# An antibody Fv against L-rhamnose mutarotase

The antibody covered a chemically mixed surface of L-rhamnose mutarotase from *Burkholderia orbicola*, where helices, strands and loops brought aromatic and aliphatic side chains together with acidic and basic ones. All structures and binding changes described here were predicted by computation, and none was observed in an experiment.

Target sequence: METIAFRMHLHPGKRDEYRRRHDAIWPELADALRAAGISDYWIFLDDDTHHLFAVLKRPADHRIAQLAETDVMRRWWAYMADLMATGPDGRPVEKALEPMFHLE

Starting antibody: VH: EVQLVESGGGLVQPGGSLRLSCAASGFDVYESDMNWVRQAPGKGLEWVANIKQESDKTYYVDSVRGRFTISRDNAKNSLYLQMNSLRAEDTAVYYCAREDLFSMGDPTINLDYWGQGTLVTVSS VL: DIQMTQSPSTLSASVGDRVTITCRASQSISSKLAWYQQKPRKAPKLLIYKADVLKSGVPSRFSGSGSGTEFTLTISSLQPDDFATYYCQQGEKLPVTFGGGTKVEIK

Predicted starting complex, target first:
């Protein structure tokens, strides 16, 4: 299991709607995320900068790349695209973060 | 719709300079790693330079280091390649290319959008 | 630098043929390999990334496999639109490096 983190960019004023949509996450999407190997998935907001910080765990044999091309994942990204910075295919703009410290 | 349009190619003598431009639309150049890739006539693809997402960090293939400079202008949504001290072996079609976005922190380098290229010919 | 060795450099095939192209990395790149298609006087087009993930809109007759140092692109039934040059590319680290290309020609 490895822990990874990345940053996404929420549009100003969209915090409540972003939270509301995740509180009502589609069961099919939640199942797809778990099936790809994702666990302990947290998204935090710094509302002063509008940056979302995601942290998750995944095994070495995860299927995240395959998940990214699935219909359910693509539909979720299209659904969320009005709230955040996205690329031309609707996927969120991400910046990968480096681990700097881990205390067990 | 994503478009990348290169310009600024042409005929130049050895030792000369050219500045290539790449106008982007459909995405922000600041939010992607941006690359230049070249192809000599009848030859394969060679990566030339990269400028990192949301950063001033740049990387170059050894053969152009110190002679070429990649840069971007976020206000114009454009990428540039300043080419100095040009040599015959720099003759190629130059493509600008966008690096695909990461999906859920799963980084890899793949180039999902390319311009049509601009020809640079370095000849006496 | 990671060297990418691609074979064959040229192959002749007929419509309907199964075509296999191989790519070897000089060191492990795990699954971080992309495949591109390029037609004459056109820019390359991304077909496959992460060794076996088809980019959206790419026909299902294209498939990729492999990990570590050995990778394969397969076209299950060659179509007229598939006569082109194919390049592999390692996405593990800079400098980005490409294979030498495989030109697929009509027999």
């Amino acid at each position: 299991m490895e822990t990874i983190a990345f940053r996404m960019h929420l549009h100003p004023g969209k915090r409540d709607e972003y939270r509301r949509r995740h509180d009502a996450i589609w069961p099919e999407l939640a199942d797809a995320l778990r099936a790809a190997g994702i666990s302990d998935y947290w998204i935090f907001l710094d509302d002063d900068t509008h940056h979302l910080f995601a942290v998750l765990k995944r095994p070495a044999d995860h299927r995240i790349a395959q998940l990214a091309e699935t219909d359910v994942m693509r539909r979720w990204w299209a659904y969320m695209a009005d709230l955040m910075a996205t690329g031309p295919d609707g996927r969120p703009v991400e910046k990968a973060l480096e681990p700097m410290f881990h205390l067990e | 719709e994503v478009q990348l349009v290169e310009s600024g190619g042409g005929l130049v003598q050895p030792g000369g300079s050219l500045r290539l431009s790449c106008a982007a639309s459909g995405f922000d150049v600041y939010e992607s790693d941006m690359n230049w890739v070249r192809q000599a006539p009848g030859k394969g693809l060679e990566w030339v330079a990269n400028i990192k997402q949301e950063s001033d960090k740049t990387y170059y293939v050894d053969s152009v280091r110190g002679r070429f400079t990649i840069s971007r202008d976020n206000a114009k949504n454009s990428l540039y390649l300043q080419m100095n001290s040009l040599r015959a072996e720099d003759t190629a079609v130059y493509y600008c290319a966008r690096e695909d976005l990461f999906s859920m922190g799963d980084p890899t380098i793949n180039l999902d959008y390319w311009g049509q290229g601009t020809l640079v010919t370095v000849s006496s | 630098d990671i060297q990418m060795t691609q074979s064959p450099s040229t192959l002749s095939a007929s419509v309907g043929d199964r075509v296999t192209i191989t790519c070897r990395a000089s060191q492990s790149i795990s699954s971080k390999l992309a495949w591109y298609q390029q037609k004459p006087r056109k820019a390359p087009k991304l077909l496959i990334y992460k060794a076996d993930v088809l980019k959206s809109g790419v026909p299902s007759r294209f498939s990729g496999s492999g990990s570590g140092t050995e990778f394969t692109l397969t076209i299950s039934s060659l179509q007229p639109d598939d006569f082109a040059t194919y390049y592999c590319q390692q996405g593990e680290k800079l400098p980005v490096t490409f294979g030498g290309g495989t030109k697929v020609e009509i027999k």

Residues are numbered sequentially along each chain, without an antibody numbering scheme. Antibody residues are marked heavy or light.

In the starting design, CDR-H3 met both nonpolar and charged parts of the site, while CDR-H2 made polar contacts with target R7, E94 and K95. Several heavy-chain residues gathered around target P88, and the light chain rested on the helix bearing target A65, Q66 and E69.

## Heavy Q53->R and heavy D106->Y

Heavy Q53, in CDR-H2, hydrogen-bonded to the backbone of target E94 and lay against target K95, which it also engaged through its own backbone. Heavy D106, in CDR-H3, formed a salt bridge with target R58. With arginine and tyrosine in their respective places, the mutant came out far behind the starting design in the prediction and was dropped.

It could not be placed reliably on the target, so its contacts were unknown. Either bulkier residue may have disrupted a polar contact.

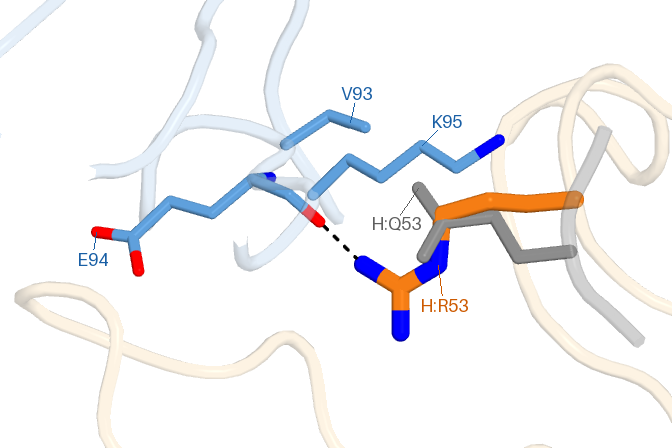
Heavy Q53->R, with the old side chain in gray, the new one in orange, and target V93, E94 and K95 in blue. These views use one predicted model apiece and draw its polar contacts as dashes; some don't hold up in repeat predictions, and the text doesn't count them.

## Heavy M104->V

In CDR-H3, heavy M104 reached among target F6, I38, Y41 and I64, and its backbone hydrogen-bonded to target E94. Shortening it to valine put the mutant behind the starting design in the prediction, so methionine stayed.

Valine kept the backbone bond, added another to target R58 and still touched target F6 and I64, but it lost target I38 and Y41. The short, branched side chain probably left part of this hydrophobic pocket empty.

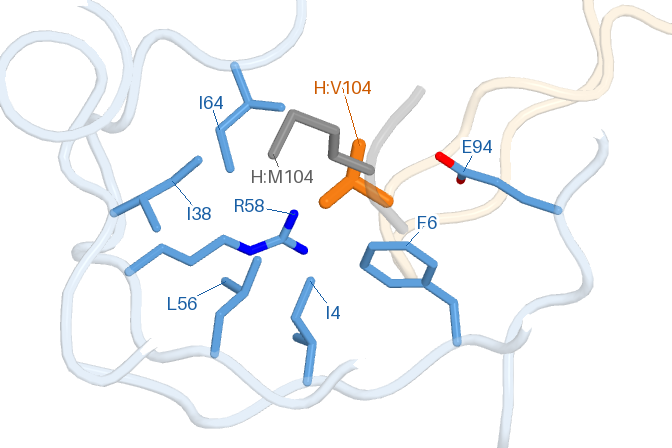
Heavy M104->V among target F6, I38, R58, I64 and E94.

## Heavy G26->M and heavy Q53->H

Heavy G26, in CDR-H1, only grazed target P88. It became methionine, while histidine replaced heavy Q53, the partner of target E94 and K95. In the prediction this pair fell far behind the starting design, and neither mutation was kept.

No dependable model of the complex emerged. Histidine may have been unable to match the hydrogen-bonding geometry of glutamine, or the loss of glycine may have strained CDR-H1.

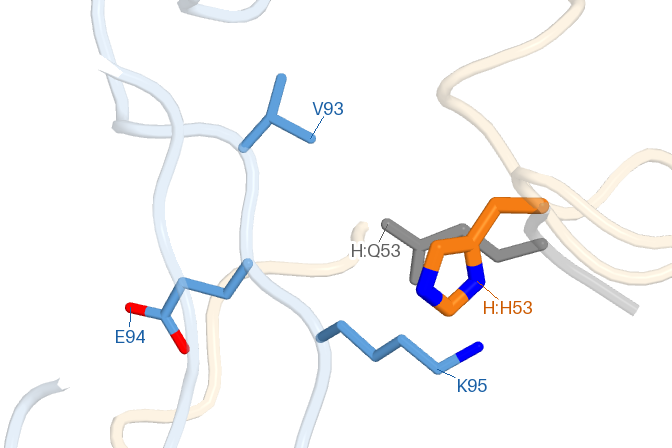
Heavy Q53->H beside target V93, E94 and K95.

## Heavy S103->R

Arginine replaced heavy S103, a CDR-H3 residue in marginal contact with target I64 and E94. The mutant came out about level in the prediction, and the starting design remained the best design so far.

The backbone of heavy R103 hydrogen-bonded to target E94, and that of light S56 to target E69, but heavy D106 lost its salt bridge with target R58. These changes may have offset one another.

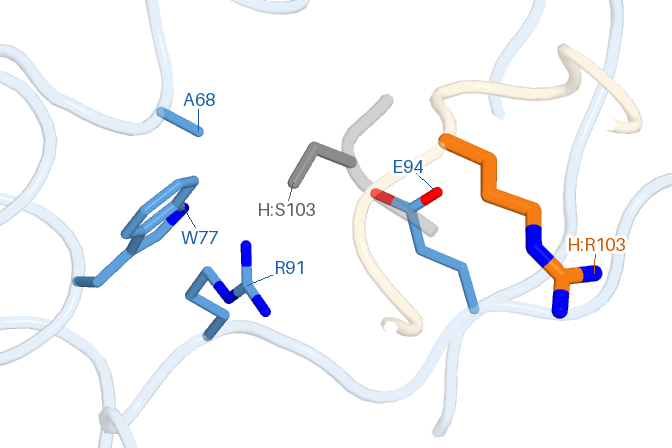
Heavy S103->R with target A68, W77, R91 and E94.

## Light K32->Y

Light K32, in CDR-L1, had no lasting contact with the target. Changing it to tyrosine left the prediction essentially unchanged, and the mutation was not carried forward.

The tyrosine found no partner either, which probably explained the result. Elsewhere, contacts shifted without net benefit: heavy S103, M104 and D106 gained target R91, W77 and I64, respectively, while heavy M104 lost target F6 and I38 and light K50 lost target A65.

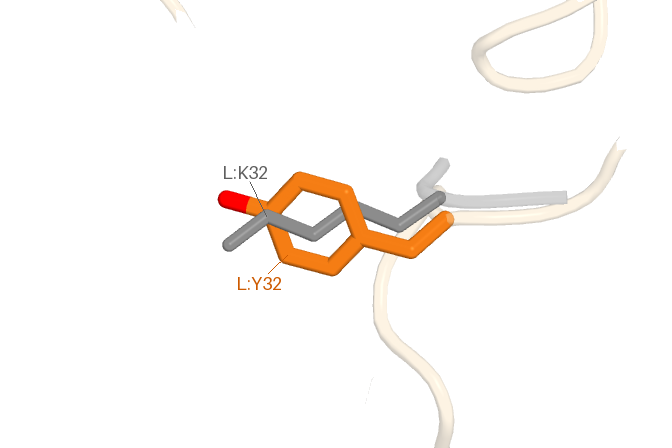
Light K32->Y, with no target residue near enough to be drawn.

## Heavy M104->F

This mutation put phenylalanine where heavy M104 touched target F6, I38, Y41 and I64. The mutant came out ahead of the starting design in the prediction and became the best design so far.

The ring preserved those contacts and also reached target L33, L56, L67, M73 and W77, with the backbone bond to target E94 intact. Beside it, heavy F102 settled against target K95 and heavy S103 against target W77. A large, rigid, nonpolar ring probably filled the pocket more completely than methionine, just as valine had seemed to fill less of it.

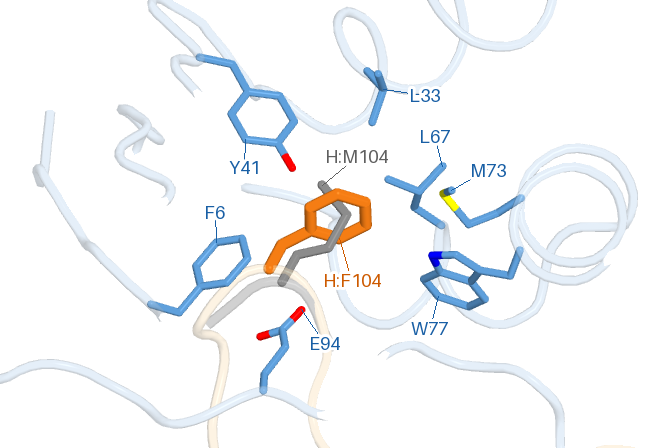
Heavy M104->F among target F6, L33, Y41, L67, M73 and W77.

## Heavy P107->K

Farther along CDR-H3, heavy P107 made no persistent contact with the target. Lysine here moved the mutant ahead of the best design so far in the prediction, and it was carried forward with heavy F104.

Heavy K107 lay against target A96, and heavy L101 gained contact with target R91. No new salt bridge appeared, so the benefit may have come from packing by the hydrocarbon stem of lysine, or from releasing the constraint that proline placed on the loop.

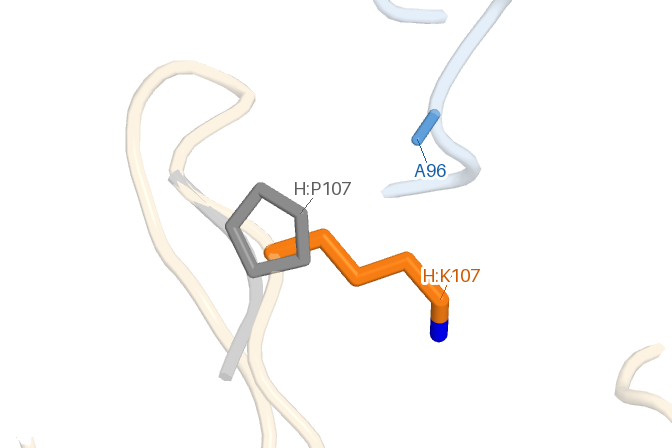
Heavy P107->K next to target A96.

## Heavy S103->F and heavy G105->A

Heavy S103, now touching target W77, became phenylalanine. Heavy G105, whose backbone hydrogen-bonded to target E94, became alanine. The prediction placed this mutant far behind the best design so far, and both mutations were discarded.

Heavy F103 spread across target I64, L67, A68, M73 and W77, while heavy A105 met target I4 and F6 and kept its backbone bond. New backbone bonds joined heavy F104 to target R58 and light S56 to target E69. However, heavy F102 lost target E94 and K95, and heavy F104 lost target L67. Added bulk at either position may have displaced a loop that already fitted, despite the broader contact.

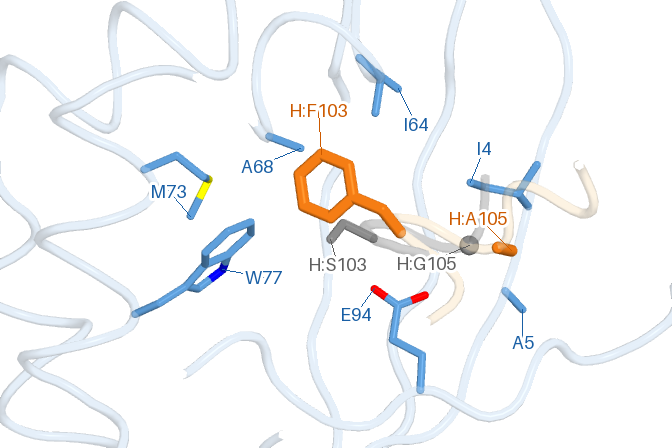
Heavy S103->F and heavy G105->A with target I4, I64, A68, M73, W77 and E94.

## Heavy K52->E and heavy L101->A

Heavy K52, in CDR-H2, had no regular partner on the target, whereas heavy L101, in CDR-H3, leaned on target R91. They became glutamate and alanine, respectively. Together the mutations came out ahead in the prediction, and both joined heavy F104 and K107 in the best design so far.

Heavy E52 formed a salt bridge with target K95, while heavy A101 only brushed target R91. Reversing a positive charge near a target lysine was a plausible source of the gain, although neither mutation was tested alone.

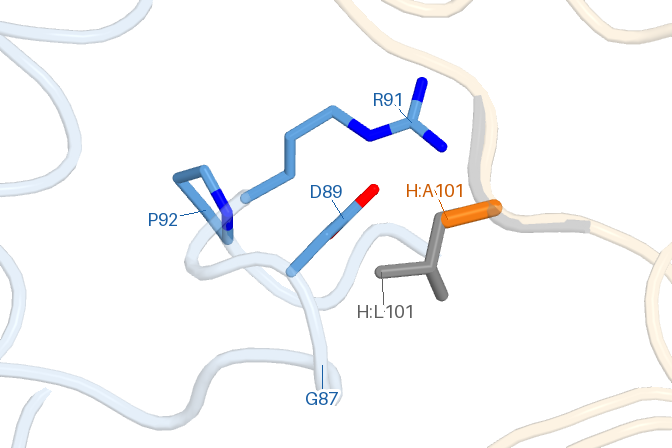
Heavy L101->A near target G87, D89, R91 and P92.

## Heavy G105->N

Heavy G105 met target E94 through its backbone and had no side chain to accommodate. With asparagine there, the mutant ended far behind the best design so far in the prediction, and glycine was retained.

Asparagine kept that bond, pressed against target I4, F6 and A96, and hydrogen-bonded to the backbone of target A5. Meanwhile heavy F102 lost target K95, heavy K107 lost target A96, and the salt bridge from heavy D106 to target R58 disappeared. Making room for the side chain probably pulled its neighbours out of position.

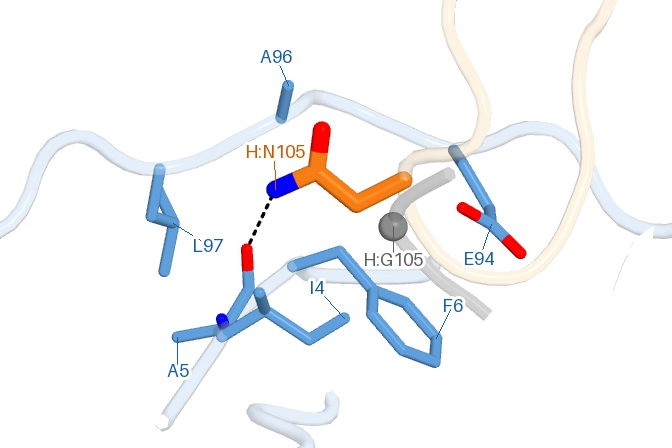
Heavy G105->N among target I4, A5, F6, E94 and A96.

## Heavy D106->L

By this stage heavy D106 touched target I64 as well as pairing with target R58. The leucine mutant came out behind the best design so far in the prediction and was set aside.

Leucine exchanged both contacts for one with target A65. Light Y49 gained packing against target E69, and heavy F102 lost target K95. A carboxylate probably suited the nearby arginine better than a hydrocarbon did, though heavy S103->R had shown that the bridge could be lost without a net penalty in another setting.

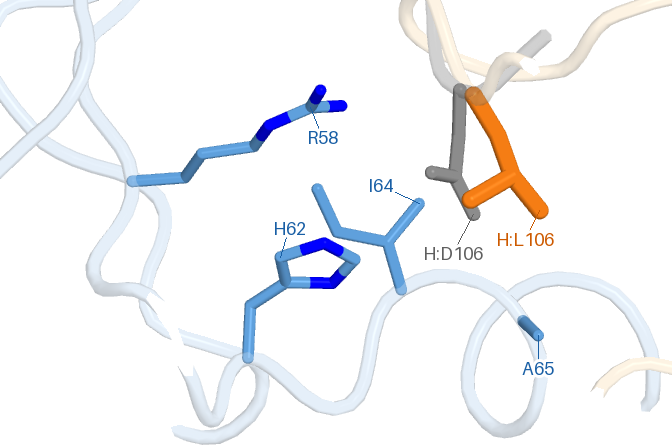
Heavy D106->L with target R58, H62, I64 and A65.

## Heavy F104->S

Heavy F104 occupied the pocket lined by target F6, Y41, W77 and their nonpolar neighbours. Serine in its place sent the mutant far behind the best design so far in the prediction, and phenylalanine stayed.

Only the backbone bond to target E94 survived at this position. Heavy F102 moved from target K95 and A96 to target A68 and W77, heavy S103 lost target W77, and heavy A101 gained a bond between its backbone and that of target E94. This rearrangement apparently could not compensate for a vacated hydrophobic pocket.

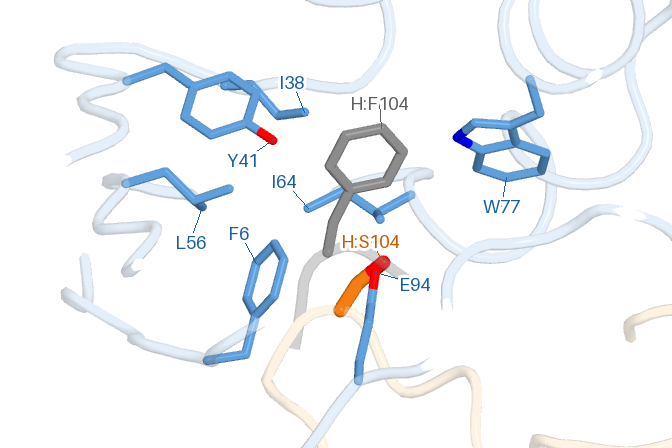
Heavy F104->S among target F6, I38, Y41, L56, I64 and W77.

## Heavy F104->Y and light V53->D

Tyrosine added a hydroxyl to the pocket-filling ring of heavy F104, while aspartate replaced light V53, which rested on target A65 and Q66 from CDR-L2. In the prediction the mutant trailed far behind the best design so far, and it was not kept.

Tyrosine still touched target F6, I38, L56 and I64, with backbone bonds to target R58 and E94, but lost target L33, Y41, L67, M73 and W77. Heavy F102 and S103 changed partners, and light D53 scarcely reached target A65. Burying a hydroxyl, putting a charge at a packing contact, or both could have been responsible.

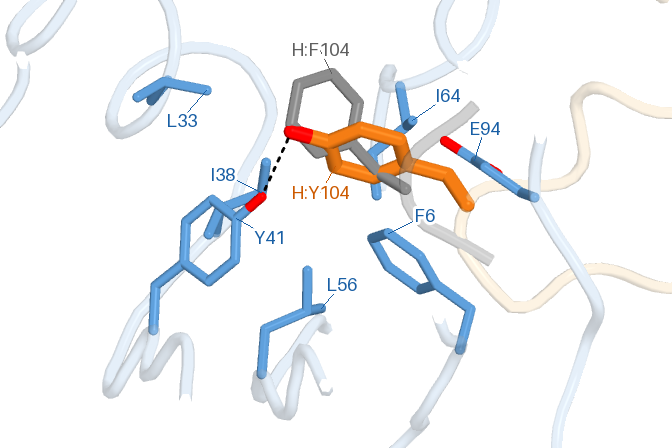
Heavy F104->Y among target F6, L33, I38, Y41, L56 and I64.

## Heavy Q53->N

Asparagine shortened heavy Q53 by a methylene group where it met target E94 and K95. This mutant fell behind the best design so far in the prediction, so glutamine remained.

The hydrogen bonds persisted, but packing against target K95 was lost, as was the contact of heavy K107 with target A96. Glutamine seemed to have the length needed to bond and pack at once.

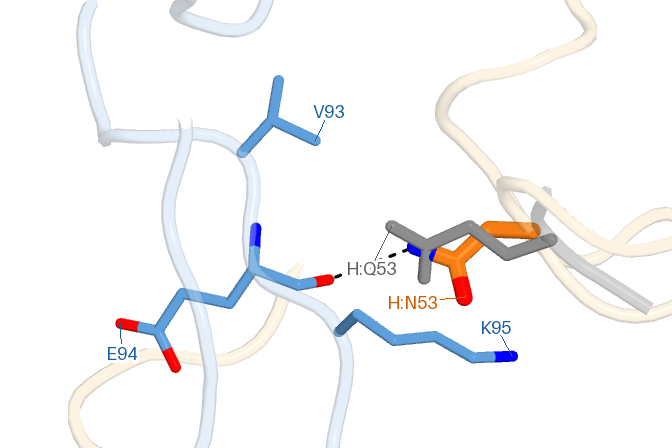
Heavy Q53->N beside target V93, E94 and K95.

## Heavy E54->S

Heavy E54, in CDR-H2, formed a salt bridge with target R7 and a hydrogen bond with target H9. Serine came out behind it in the prediction, leaving the best design so far unchanged.

Heavy S54 made only glancing contact with target R7 and K95. It probably lacked the reach and charge to replace glutamate, even with a new backbone bond from heavy A101 to target R91.

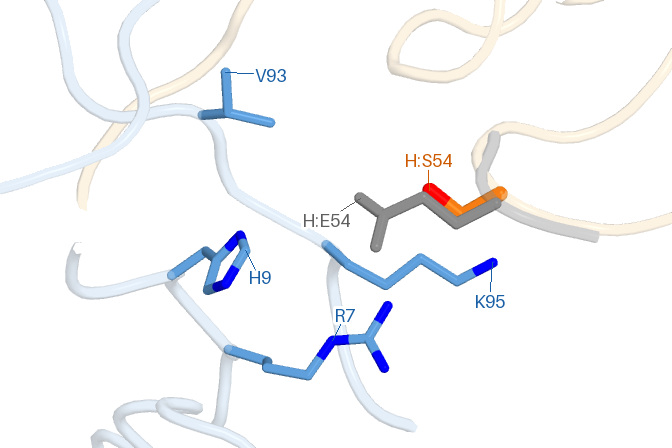
Heavy E54->S with target R7, H9, V93 and K95.

## Heavy G105->T

Threonine introduced a branched side chain at heavy G105, a backbone partner of target E94. The prediction put the mutant behind the best design so far, and the mutation was dropped.

Threonine kept the backbone bond and touched target I4, F6 and A96, but heavy F104 lost target Y41 and L56, and heavy D106 lost target I64. As with asparagine, a side chain here appeared to gain contacts at the expense of its neighbours.

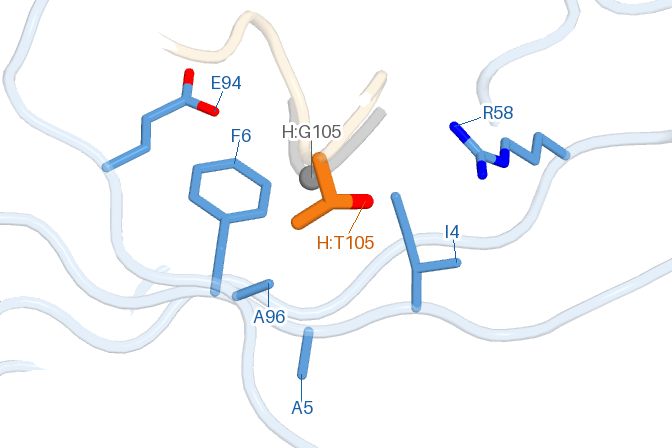
Heavy G105->T among target I4, F6, E94 and A96.

## The final design

The best design overall carried heavy K52->E, L101->A, M104->F and P107->K, with the light chain unchanged. It came out far ahead of the starting design in the prediction, and its interface was modelled with confidence.

Final antibody: VH: EVQLVESGGGLVQPGGSLRLSCAASGFDVYESDMNWVRQAPGKGLEWVANIEQESDKTYYVDSVRGRFTISRDNAKNSLYLQMNSLRAEDTAVYYCAREDAFSFGDKTINLDYWGQGTLVTVSS VL: DIQMTQSPSTLSASVGDRVTITCRASQSISSKLAWYQQKPRKAPKLLIYKADVLKSGVPSRFSGSGSGTEFTLTISSLQPDDFATYYCQQGEKLPVTFGGGTKVEIK

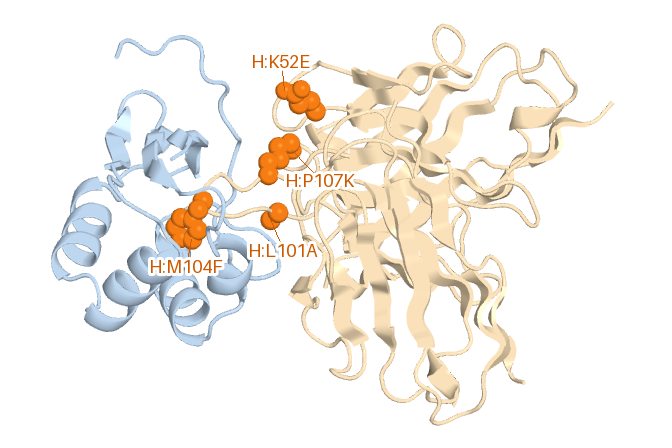
The final complex, with the target in pale blue, the antibody in pale orange and the side chains that differ from the start as orange spheres.

## What the target wanted from a binder

The predictions favored a large, nonpolar aromatic at heavy position 104, in the pocket around target F6, Y41 and W77. Next to it they favored glycine at heavy 105, with the backbones of both residues bonded to target E94, and aspartate at heavy 106, facing target R58. At heavy 107, beside target A96, lysine was preferred to proline.

In CDR-H2 they favored glutamine at heavy 53 for target E94 and K95, and glutamate at heavy 54 for target R7 and H9. Glutamate at heavy 52, opposite target K95, was favored in combination with alanine at heavy 101.

The changes to avoid, by the same predictions, were a small or polar residue in the pocket, any of the tested side chains at heavy 105, a shorter amide at heavy 53, and removal of the acids facing the target's arginines. Extra contacts did not improve predicted binding when they came with the loss of neighbouring ones.